# Mutations in a minibinder against an actinomycete Mov34/MPN/PAD-1 protein

Target, Mov34/MPN/PAD-1 from Actinomycetes: MLTIRADLVDAMVAHARADHPDEACGLIAGPEGSDRPQRFIQMVNAERSPTFYQFDSMEQLKVHREMEAADEVPVVIYHSHTATEPYPSRTDIAIAAEPDAHYVLIGTRDPEQHELRSYRIVDGTVTEEPVTIVEQY

Starting binder: DKHIERYARLIAAAVRSEEELRRMLREFEKGRPTEADKRELYRLLTELMRKKGKSRFAPVLRQ

Backbone model:
């Protein structure tokens, strides 16, 4: 189960809408062991693509080093799908590198309503999980 | 080291060329890893890249 603050959901959705029709991506850091997303980190989709996402590799490593120095981990890794349902594609699964993270997908194909789903991706296996949106932790 | 494992997973998943791998390794080295950390990273990368069908990049790890 993913428990996430509403302001962080709003930030992900705003990014996804701003980048539509290209896929948006980023992560949300939190204290190691907390399983609580805290610090929103918008990132650049290096693919600049409506059908694929990938972090810029240098930006990803830099952000990871900064999280390590702050005793943080990526708790949420998010991206958007602009024309298809919010389910990880084969490519999304292949590039997933954080088995302990929540993979959040935001569907922006409906201009008035977003879709939001959360998954765990472990050794190529995708499992959907419930999302609970809260105002405060 | 859990952080070295995470670096290895991130690099192996992201890398698409020898030039990119060299750049990523230079970024890792900015964190001033110990020689033990570097050996562990290279060992993990060799295995992970093999599993992902990226063995063509492995010669960079021997430089």
């Amino acid at each position: 189960m993913l428990t996430i603050r509403a302001d962080l959901v709003d930030a992900m959705v705003a990014h996804a809408r701003a980048d539509h029709p290209d896929e948006a991506c980023g992560l949300i850091a939190g204290p190691e062991g907390s399983d609580r997303p805290q610090r929103f980190i918008q990132m650049v989709n290096a693919e600049r693509s409506p059908t694929f996402y990938q972090f810029d590799s240098m930006e990803q490593l830099k952000v990871h080093r900064e999280m390590e120095a702050a005793d943080e981990v990526p708790v949420v890794i998010y991206h958007s799908h602009t024309a298809t349902e919010p389910y990880p594609s084969r490519t999304d699964i292949a590039i997933a590198a954080e088995p302990d993270a929540h993979y959040v997908l935001i569907g922006t194909r409906d201009p008035e309503q977003h879709e939001l789903r959360s998954y765990r991706i472990v050794d190529g296996t995708v499992t959907e999980e419930p999302v609970t949106i809260v105002e405060q932790y | 080291d859990k952080h070295i494992e995470r670096y290895a997973r991130l690099i192996a998943a992201a890398v698409r060329s020898e030039e990119e791998l060299r750049r990523m390794l230079r970024e890792f080295e900015k964190g001033r890893p110990t020689e033990a950390d570097k050996r562990e990273l290279y060992r993990l990368l060799t295995e992970l890249m093999r599993k992902k069908g990226k063995s063509r990049f492995a010669p960079v790890l021997r430089q």

All structures and changes in binding described here were computed, not measured.

## Round 1: R6G/E27N

In the starting binder, Arg6 lay against target His64 and formed a salt bridge with Glu98. Binder Glu27 touched target Met58 and Leu61 and held Arg65 through a salt bridge and a backbone hydrogen bond. Predicted binding after R6G/E27N was greatly reduced. The variant could not be placed reliably, perhaps because both charge pairs were gone, and the starting design was kept.

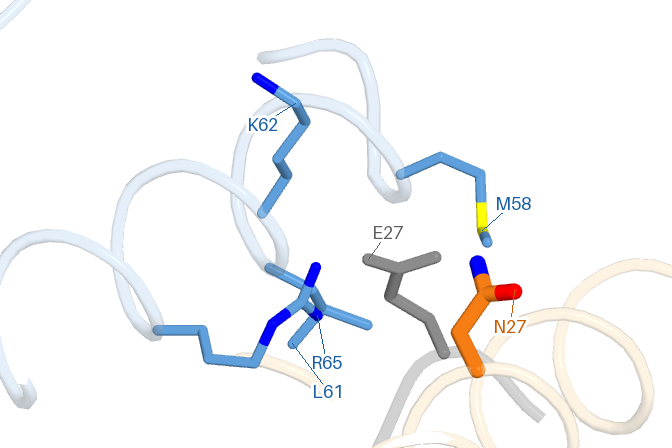
E27N, laid onto the earlier design's pose, near target Met58, Leu61, Lys62 and Arg65, with the old side chain gray, the new one orange and target residues blue. In every panel, a dashed line is a polar contact in that particular model; the text counts only contacts that most of the models share.

## Round 2: R6H/E27D

The same binder residues, paired with target Glu98 and Arg65, became histidine and aspartate. Carrying R6H/E27D, the binder formed a far weaker predicted interaction than the starting design. No dependable pose emerged. Aspartate keeps the charge but is shorter, and histidine is mostly neutral, so both reach and charge may have mattered.

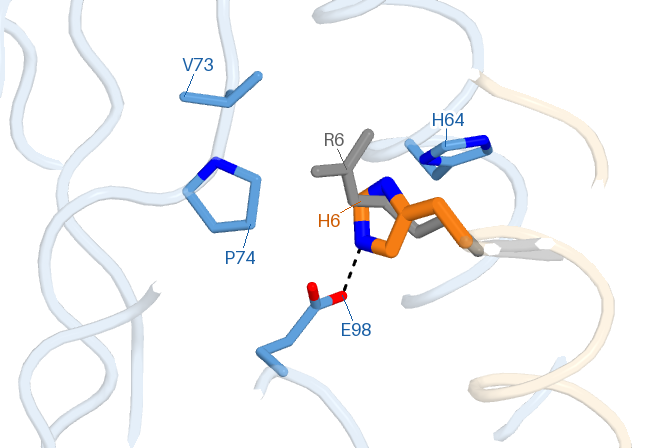
R6H with target His64, Val73, Pro74 and Glu98.

## Round 3: L10I/A13Q

On the binder's first helix, Leu10 rested on target His64 and Glu98, and Ala13 on target Ile95. L10I/A13Q left the predicted hold tighter, and this became the best design so far.

Ile10 sat against target Gln60, Leu61 and His64, while Gln13 only grazed Ile95. Binder Arg16 and Glu20 lost their polar links to target Glu47 and Ser57. The branched isoleucine may have fitted the target helix better, although neither mutation was tested alone.

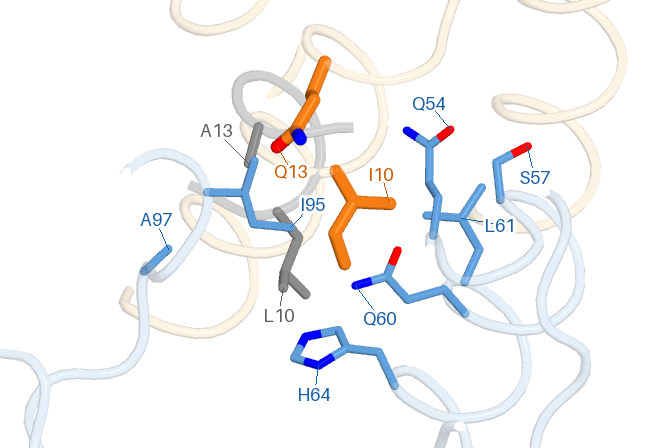
L10I/A13Q with target Gln60, Leu61, His64 and Ile95.

## Round 4: I10F/M24E

Binder Ile10 contacted target Gln60, Leu61 and His64, and Met24, on the second helix, also covered Leu61. Bearing I10F/M24E, the binder was predicted to bind much less strongly than the best design so far. Its position was uncertain. A bulky ring and a carboxylate could each have disrupted the nonpolar packing around target Leu61.

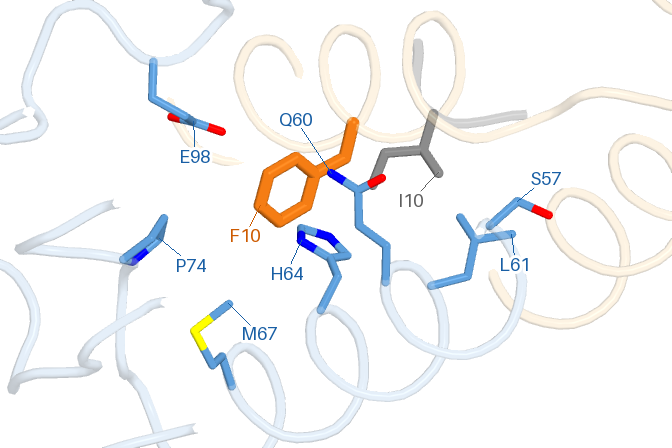
I10F with target Ser57, Gln60, Leu61 and His64.

## Round 5: H3S/R6L

Binder His3 leaned on target Glu68, and Arg6 was paired with target Glu98. The H3S/R6L variant's modelled grip was far looser than before. No convincing complex was obtained. Leucine cannot form a salt bridge and serine offers little packing surface, either of which could have contributed.

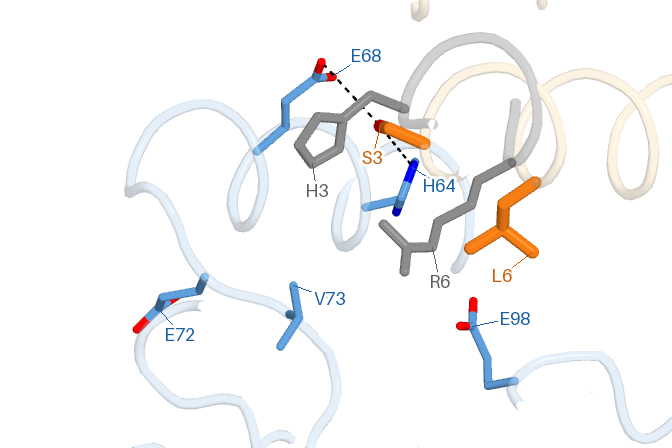
H3S/R6L with target His64, Glu68, Val73 and Glu98.

## Round 6: Y7W/I10V

Binder Tyr7 touched target His64 and Arg65 and hydrogen-bonded to Glu68, while Ile10 lay on Gln60, Leu61 and His64. Computed binding after Y7W/I10V was reduced, and the round 3 design was retained.

Trp7 kept the hydrogen bond and met target Leu61 and Arg65. Val10 had the same partners as isoleucine, and binder Glu27 lost touch with target Lys62. These modest changes did not clearly explain the result.

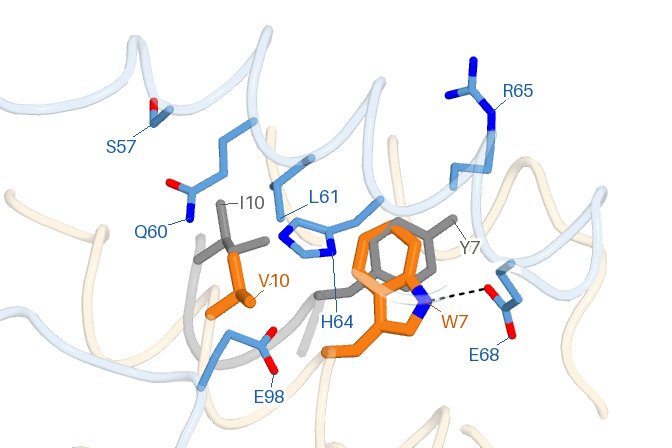
Y7W/I10V with target Gln60, Leu61, His64, Arg65 and Glu68.

## Round 7: H3Y/Y7M

Both binder residues engaged target Glu68, His3 by packing and Tyr7 by a hydrogen bond, and Tyr7 also touched His64 and Arg65. Carrying H3Y/Y7M, the binder formed a much stronger predicted interaction and became the best design so far.

Tyr3 spanned target Arg65 and Glu68, Met7 settled on Leu61, and binder Arg6 gained contact with target Pro74. The new tyrosine apparently took over the Arg65 surface while flexible methionine added nonpolar packing. The credit belonged to the pair, which gave up the hydrogen bond from position 7.

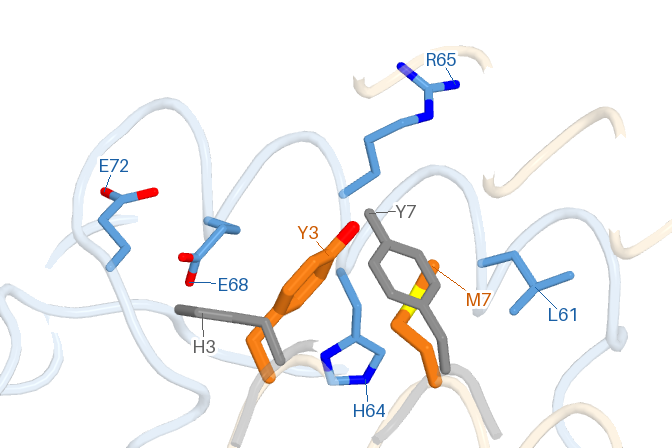
H3Y/Y7M with target Leu61, His64, Arg65 and Glu68.

## Round 8: A14K/T34S

Binder Ala14 only brushed target Ser57, and Thr34, in a loop, made no lasting contact. A14K/T34S left the predicted hold about as it was, so the round 7 design stayed in place.

Lys14 lay along target Gln54 and Ser57 and hydrogen-bonded to Gln60 and the Phe55 backbone, while Ser34 remained unengaged. The new bonds may only have repaid the cost of desolvating and ordering a lysine.

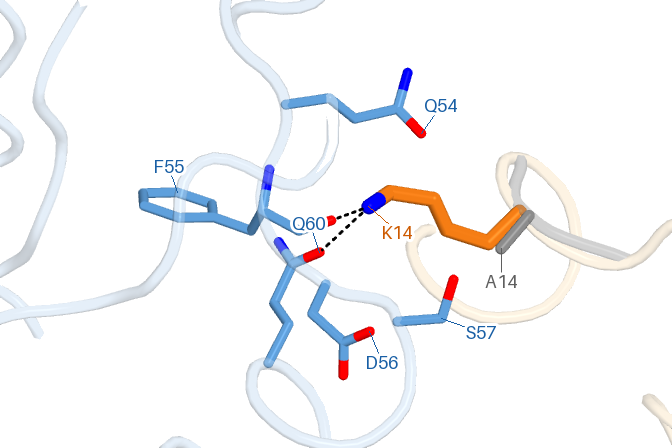
A14K with target Gln54, Phe55, Ser57 and Gln60.

## Round 9: A14K/R23E

Binder Ala14, near target Ser57, again became lysine, now with a charge reversal at Arg23, which rested on target Met58. Bearing A14K/R23E, the binder was predicted to bind with essentially unchanged strength, and neither mutation was kept. Lys14 repeated its contacts and Glu23 still met Met58, suggesting that this contact relied on side-chain carbons more than on charge.

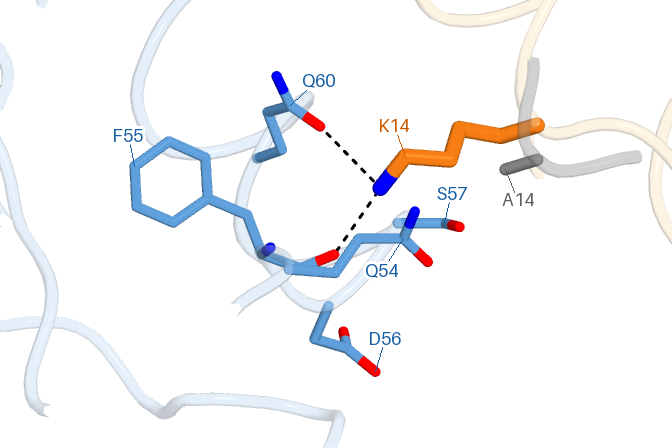
A14K with target Gln54, Phe55, Asp56, Ser57 and Gln60.

## Round 10: Q13A/M24E

Binder Gln13 skimmed target Ile95, and Met24 covered target Leu61. The Q13A/M24E variant's predicted grip was much looser than before.

Ala13 had no stable partner. Glu24 touched target Met58 and Leu61 and formed a salt bridge with Arg65, but binder Arg23 lost Met58, and Glu27 lost both Met58 and Leu61. A charge on this nonpolar patch probably cost more than the salt bridge returned, although Q13A may have contributed.

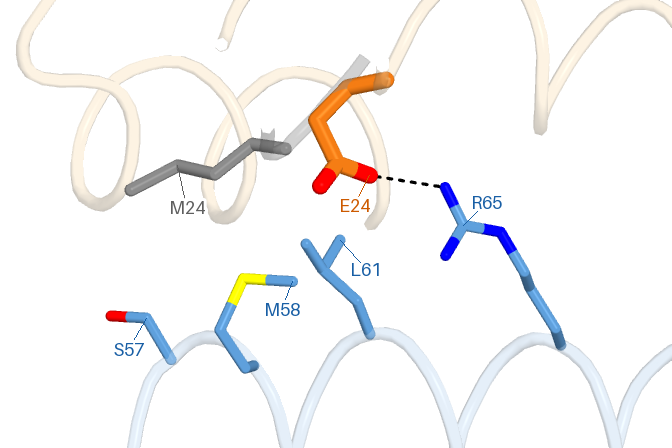
M24E with target Ser57, Met58, Leu61 and Arg65.

## Round 11: R23E/M49L

Binder Arg23 contacted target Met58, whereas Met49, on the third helix, had no steady partner on the target. Predicted binding after R23E/M49L was about unchanged, and the variant was not adopted. Glu23 preserved the contact and Leu49 made none, again suggesting that position 23 accepted either charge.

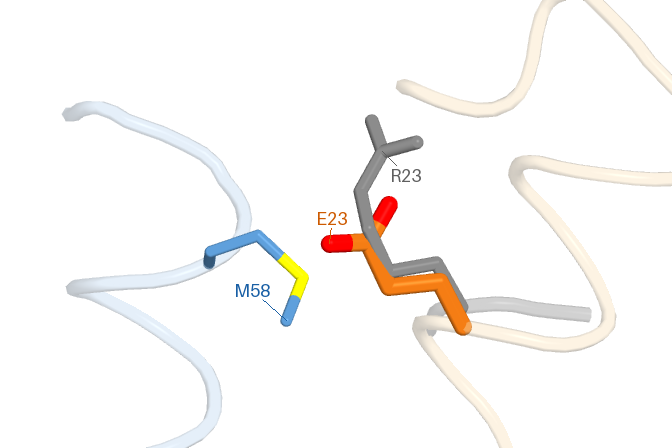
R23E with target Met58.

## Round 12: Q13A/R62S

Binder Gln13 lay at the edge of target Ile95, and Arg62, on the fourth helix, made no persistent contact. Carrying Q13A/R62S, the binder formed a weaker predicted interaction than the best design so far.

Ala13 packed against Ile95 and Ser62 remained free, but binder Ile10 lost target Leu61 and Glu27 lost target Met58. Gln13 may have helped indirectly to seat the helices, though an effect of R62S could not be excluded.

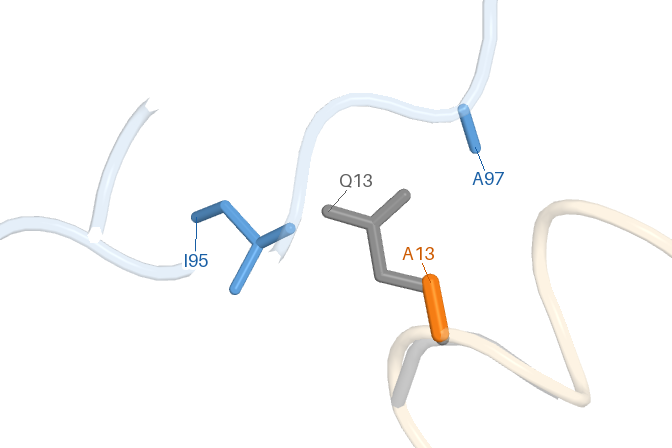
Q13A, with the old binder laid onto the new pose, near target Ile95 and Ala97.

## Round 13: Y3S/R6P

Binder Tyr3 covered target Arg65 and Glu68, while Arg6 touched Pro74 and paired with Glu98. Y3S/R6P left the modelled hold far looser. Ser3 scarcely reached target Glu68, and Pro6 met only His64. Losing the aromatic packing and the salt bridge was the likely cause, and proline may also have strained the helix.

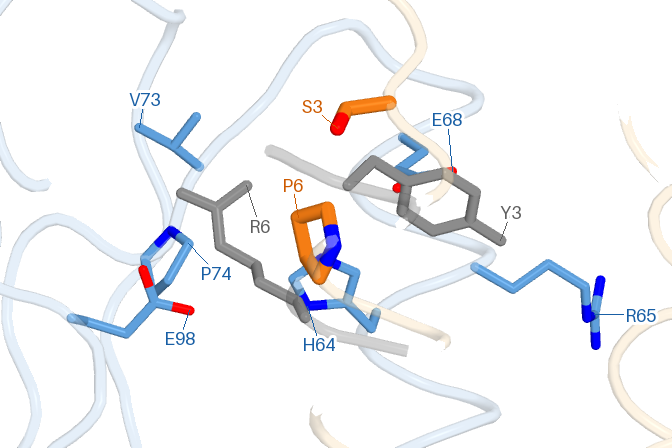
Y3S/R6P with target His64, Arg65, Glu68, Pro74 and Glu98.

## Round 14: M7L/K30R

Binder Met7 rested on target Leu61, and Lys30 lay against target Arg65 despite their like charges. Bearing M7L/K30R, the binder was predicted to bind less strongly.

Leu7 made only glancing contact with target Leu61 and His64, as did Arg30 with Arg65, and binder Arg6 lost target Pro74. Shorter, branched leucine perhaps could not match methionine's reach, but the two mutations were not separated.

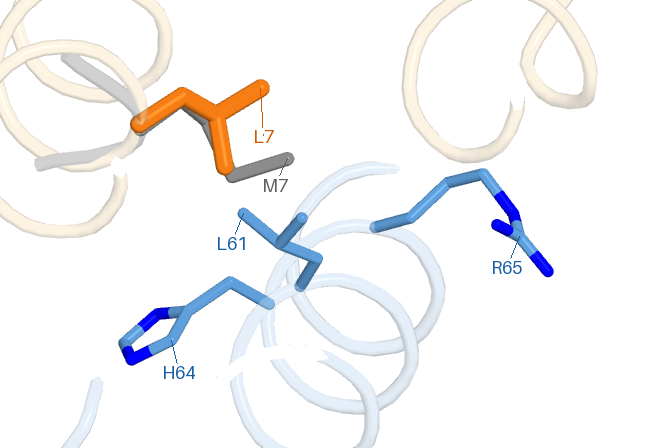
M7L with target Leu61, His64 and Arg65.

## Round 15: K2E/R6K

Binder Lys2 and Arg6 formed salt bridges with target Asp100 and Glu98, respectively, and Arg6 also touched Pro74. The K2E/R6K variant's computed grip was looser than before.

Glu2 found no steady partner. Lys6 kept the Glu98 salt bridge but lay on target His64 instead of Pro74. Retaining that charge may explain why the loss was milder than in earlier variants at position 6, and the charge reversal at position 2 may account for some of it.

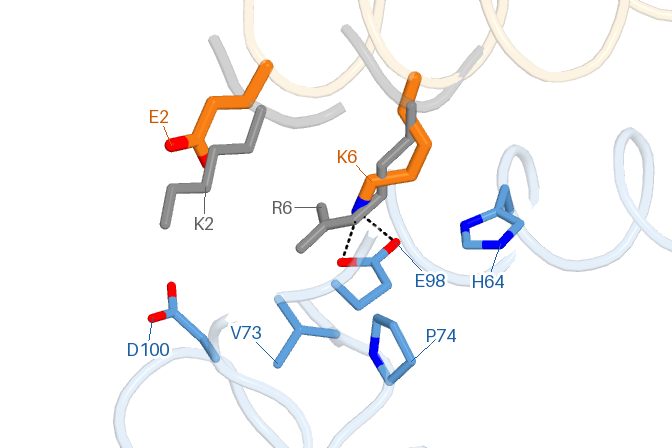
K2E/R6K with target His64, Pro74, Glu98 and Asp100.

## Round 16: R6N/G31Q

Binder Arg6 engaged target Pro74 and Glu98, and Gly31 lightly touched target Arg65. Predicted binding after R6N/G31Q was sharply reduced. The binder had no well-defined pose, as with several other variants lacking a positive charge at position 6, although the added bulk at position 31 could also have interfered.

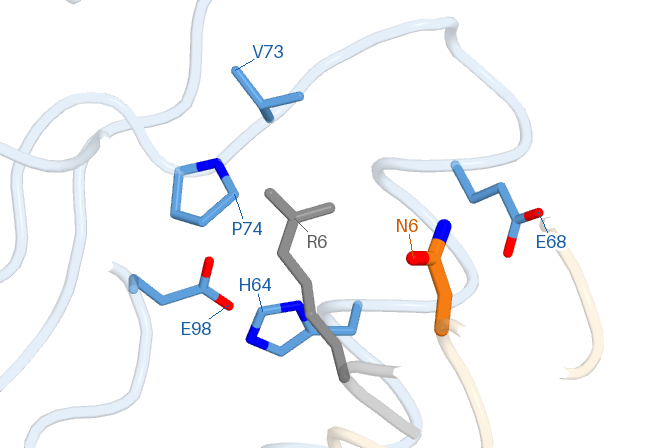
R6N with target His64, Glu68, Val73, Pro74 and Glu98.

## Round 17: I10Q/M24H

Binder Ile10 and Met24 both contacted target Leu61, and Ile10 also met Gln60 and His64. Carrying I10Q/M24H, the binder formed a far weaker predicted interaction than the best design so far.

It adopted a different pose, with Gln10 against target Gln54 and Ile95 and hydrogen-bonded to Gln60, and His24 just reaching Gln54 and Ser57. The more polar side chains probably no longer anchored it on Leu61.

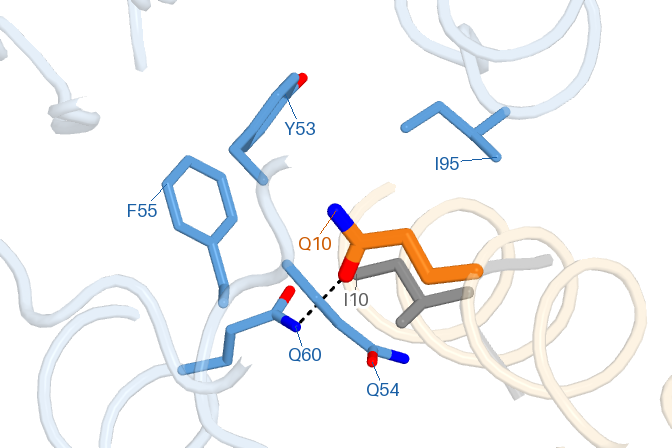
I10Q, with the old binder laid onto the new pose, near target Tyr53, Gln54, Phe55, Gln60 and Ile95.

## Round 18: M7R/F28Q

Binder Met7 lay on target Leu61, and Phe28 was in marginal contact with target Arg65. M7R/F28Q left the predicted hold much looser.

Arg7 formed a salt bridge with target Glu68, and Gln28 grazed Leu61. However, binder Ile10 and Glu27 both lost Leu61, and Tyr3 lost Arg65. As in round 10, a new charge pair seemingly failed to compensate for disrupted packing.

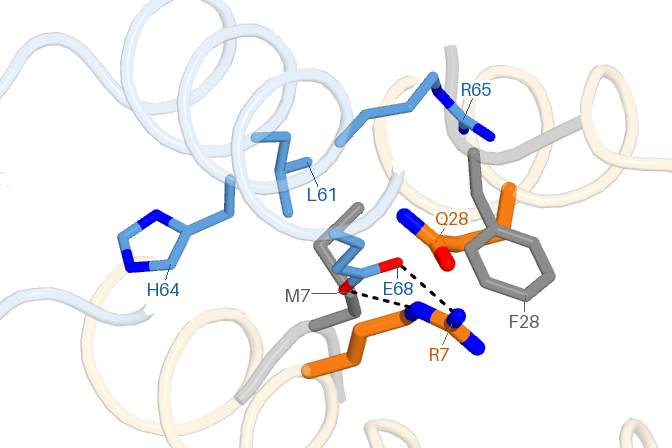
M7R/F28Q with target Leu61, His64, Arg65 and Glu68.

## Final design and the target's preferences

The best design overall came from round 7. It carried H3Y/Y7M/L10I/A13Q, had a confidently modelled interface and was predicted to bind far more strongly than the starting binder.

Final binder: DKYIERMARIIAQAVRSEEELRRMLREFEKGRPTEADKRELYRLLTELMRKKGKSRFAPVLRQ

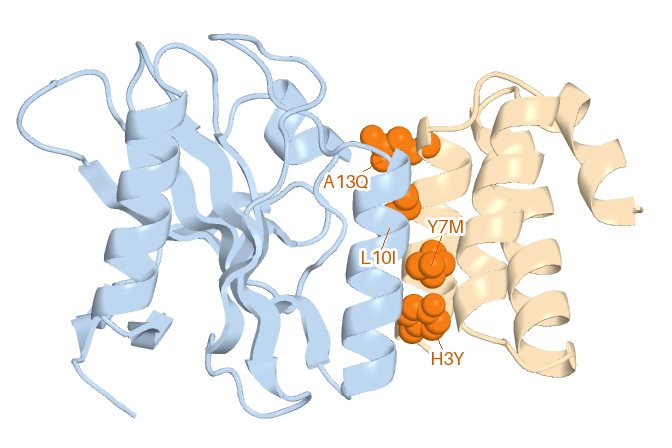
The whole final complex, with the target pale blue, the binder pale orange and side chains that differ from the start as orange spheres.

Because mutations always came in pairs, preferences at single positions were inferred. The predictions favored a nonpolar cluster on target Leu61, made of binder Met7, Ile10, Ile11 and Met24, with flexible methionine at position 7 and medium-sized, branched isoleucine at position 10. Around it, they favored an aromatic residue at position 3 across target Arg65 and Glu68, and complementary charges: binder Arg6 with target Glu98, Glu27 with Arg65, and possibly Lys2 with Asp100. Glutamine was preferred to alanine at position 13 despite little direct contact, while the changes tried at positions 14, 23, 34 and 49 made little difference.

The predictions argued against removing the positive charge at position 6, shortening Glu27, using larger aromatic residues at positions 7 or 10, and placing polar or charged side chains in the nonpolar cluster. New salt bridges and hydrogen bonds were not favored when they came at the expense of packing on target Met58 and Leu61.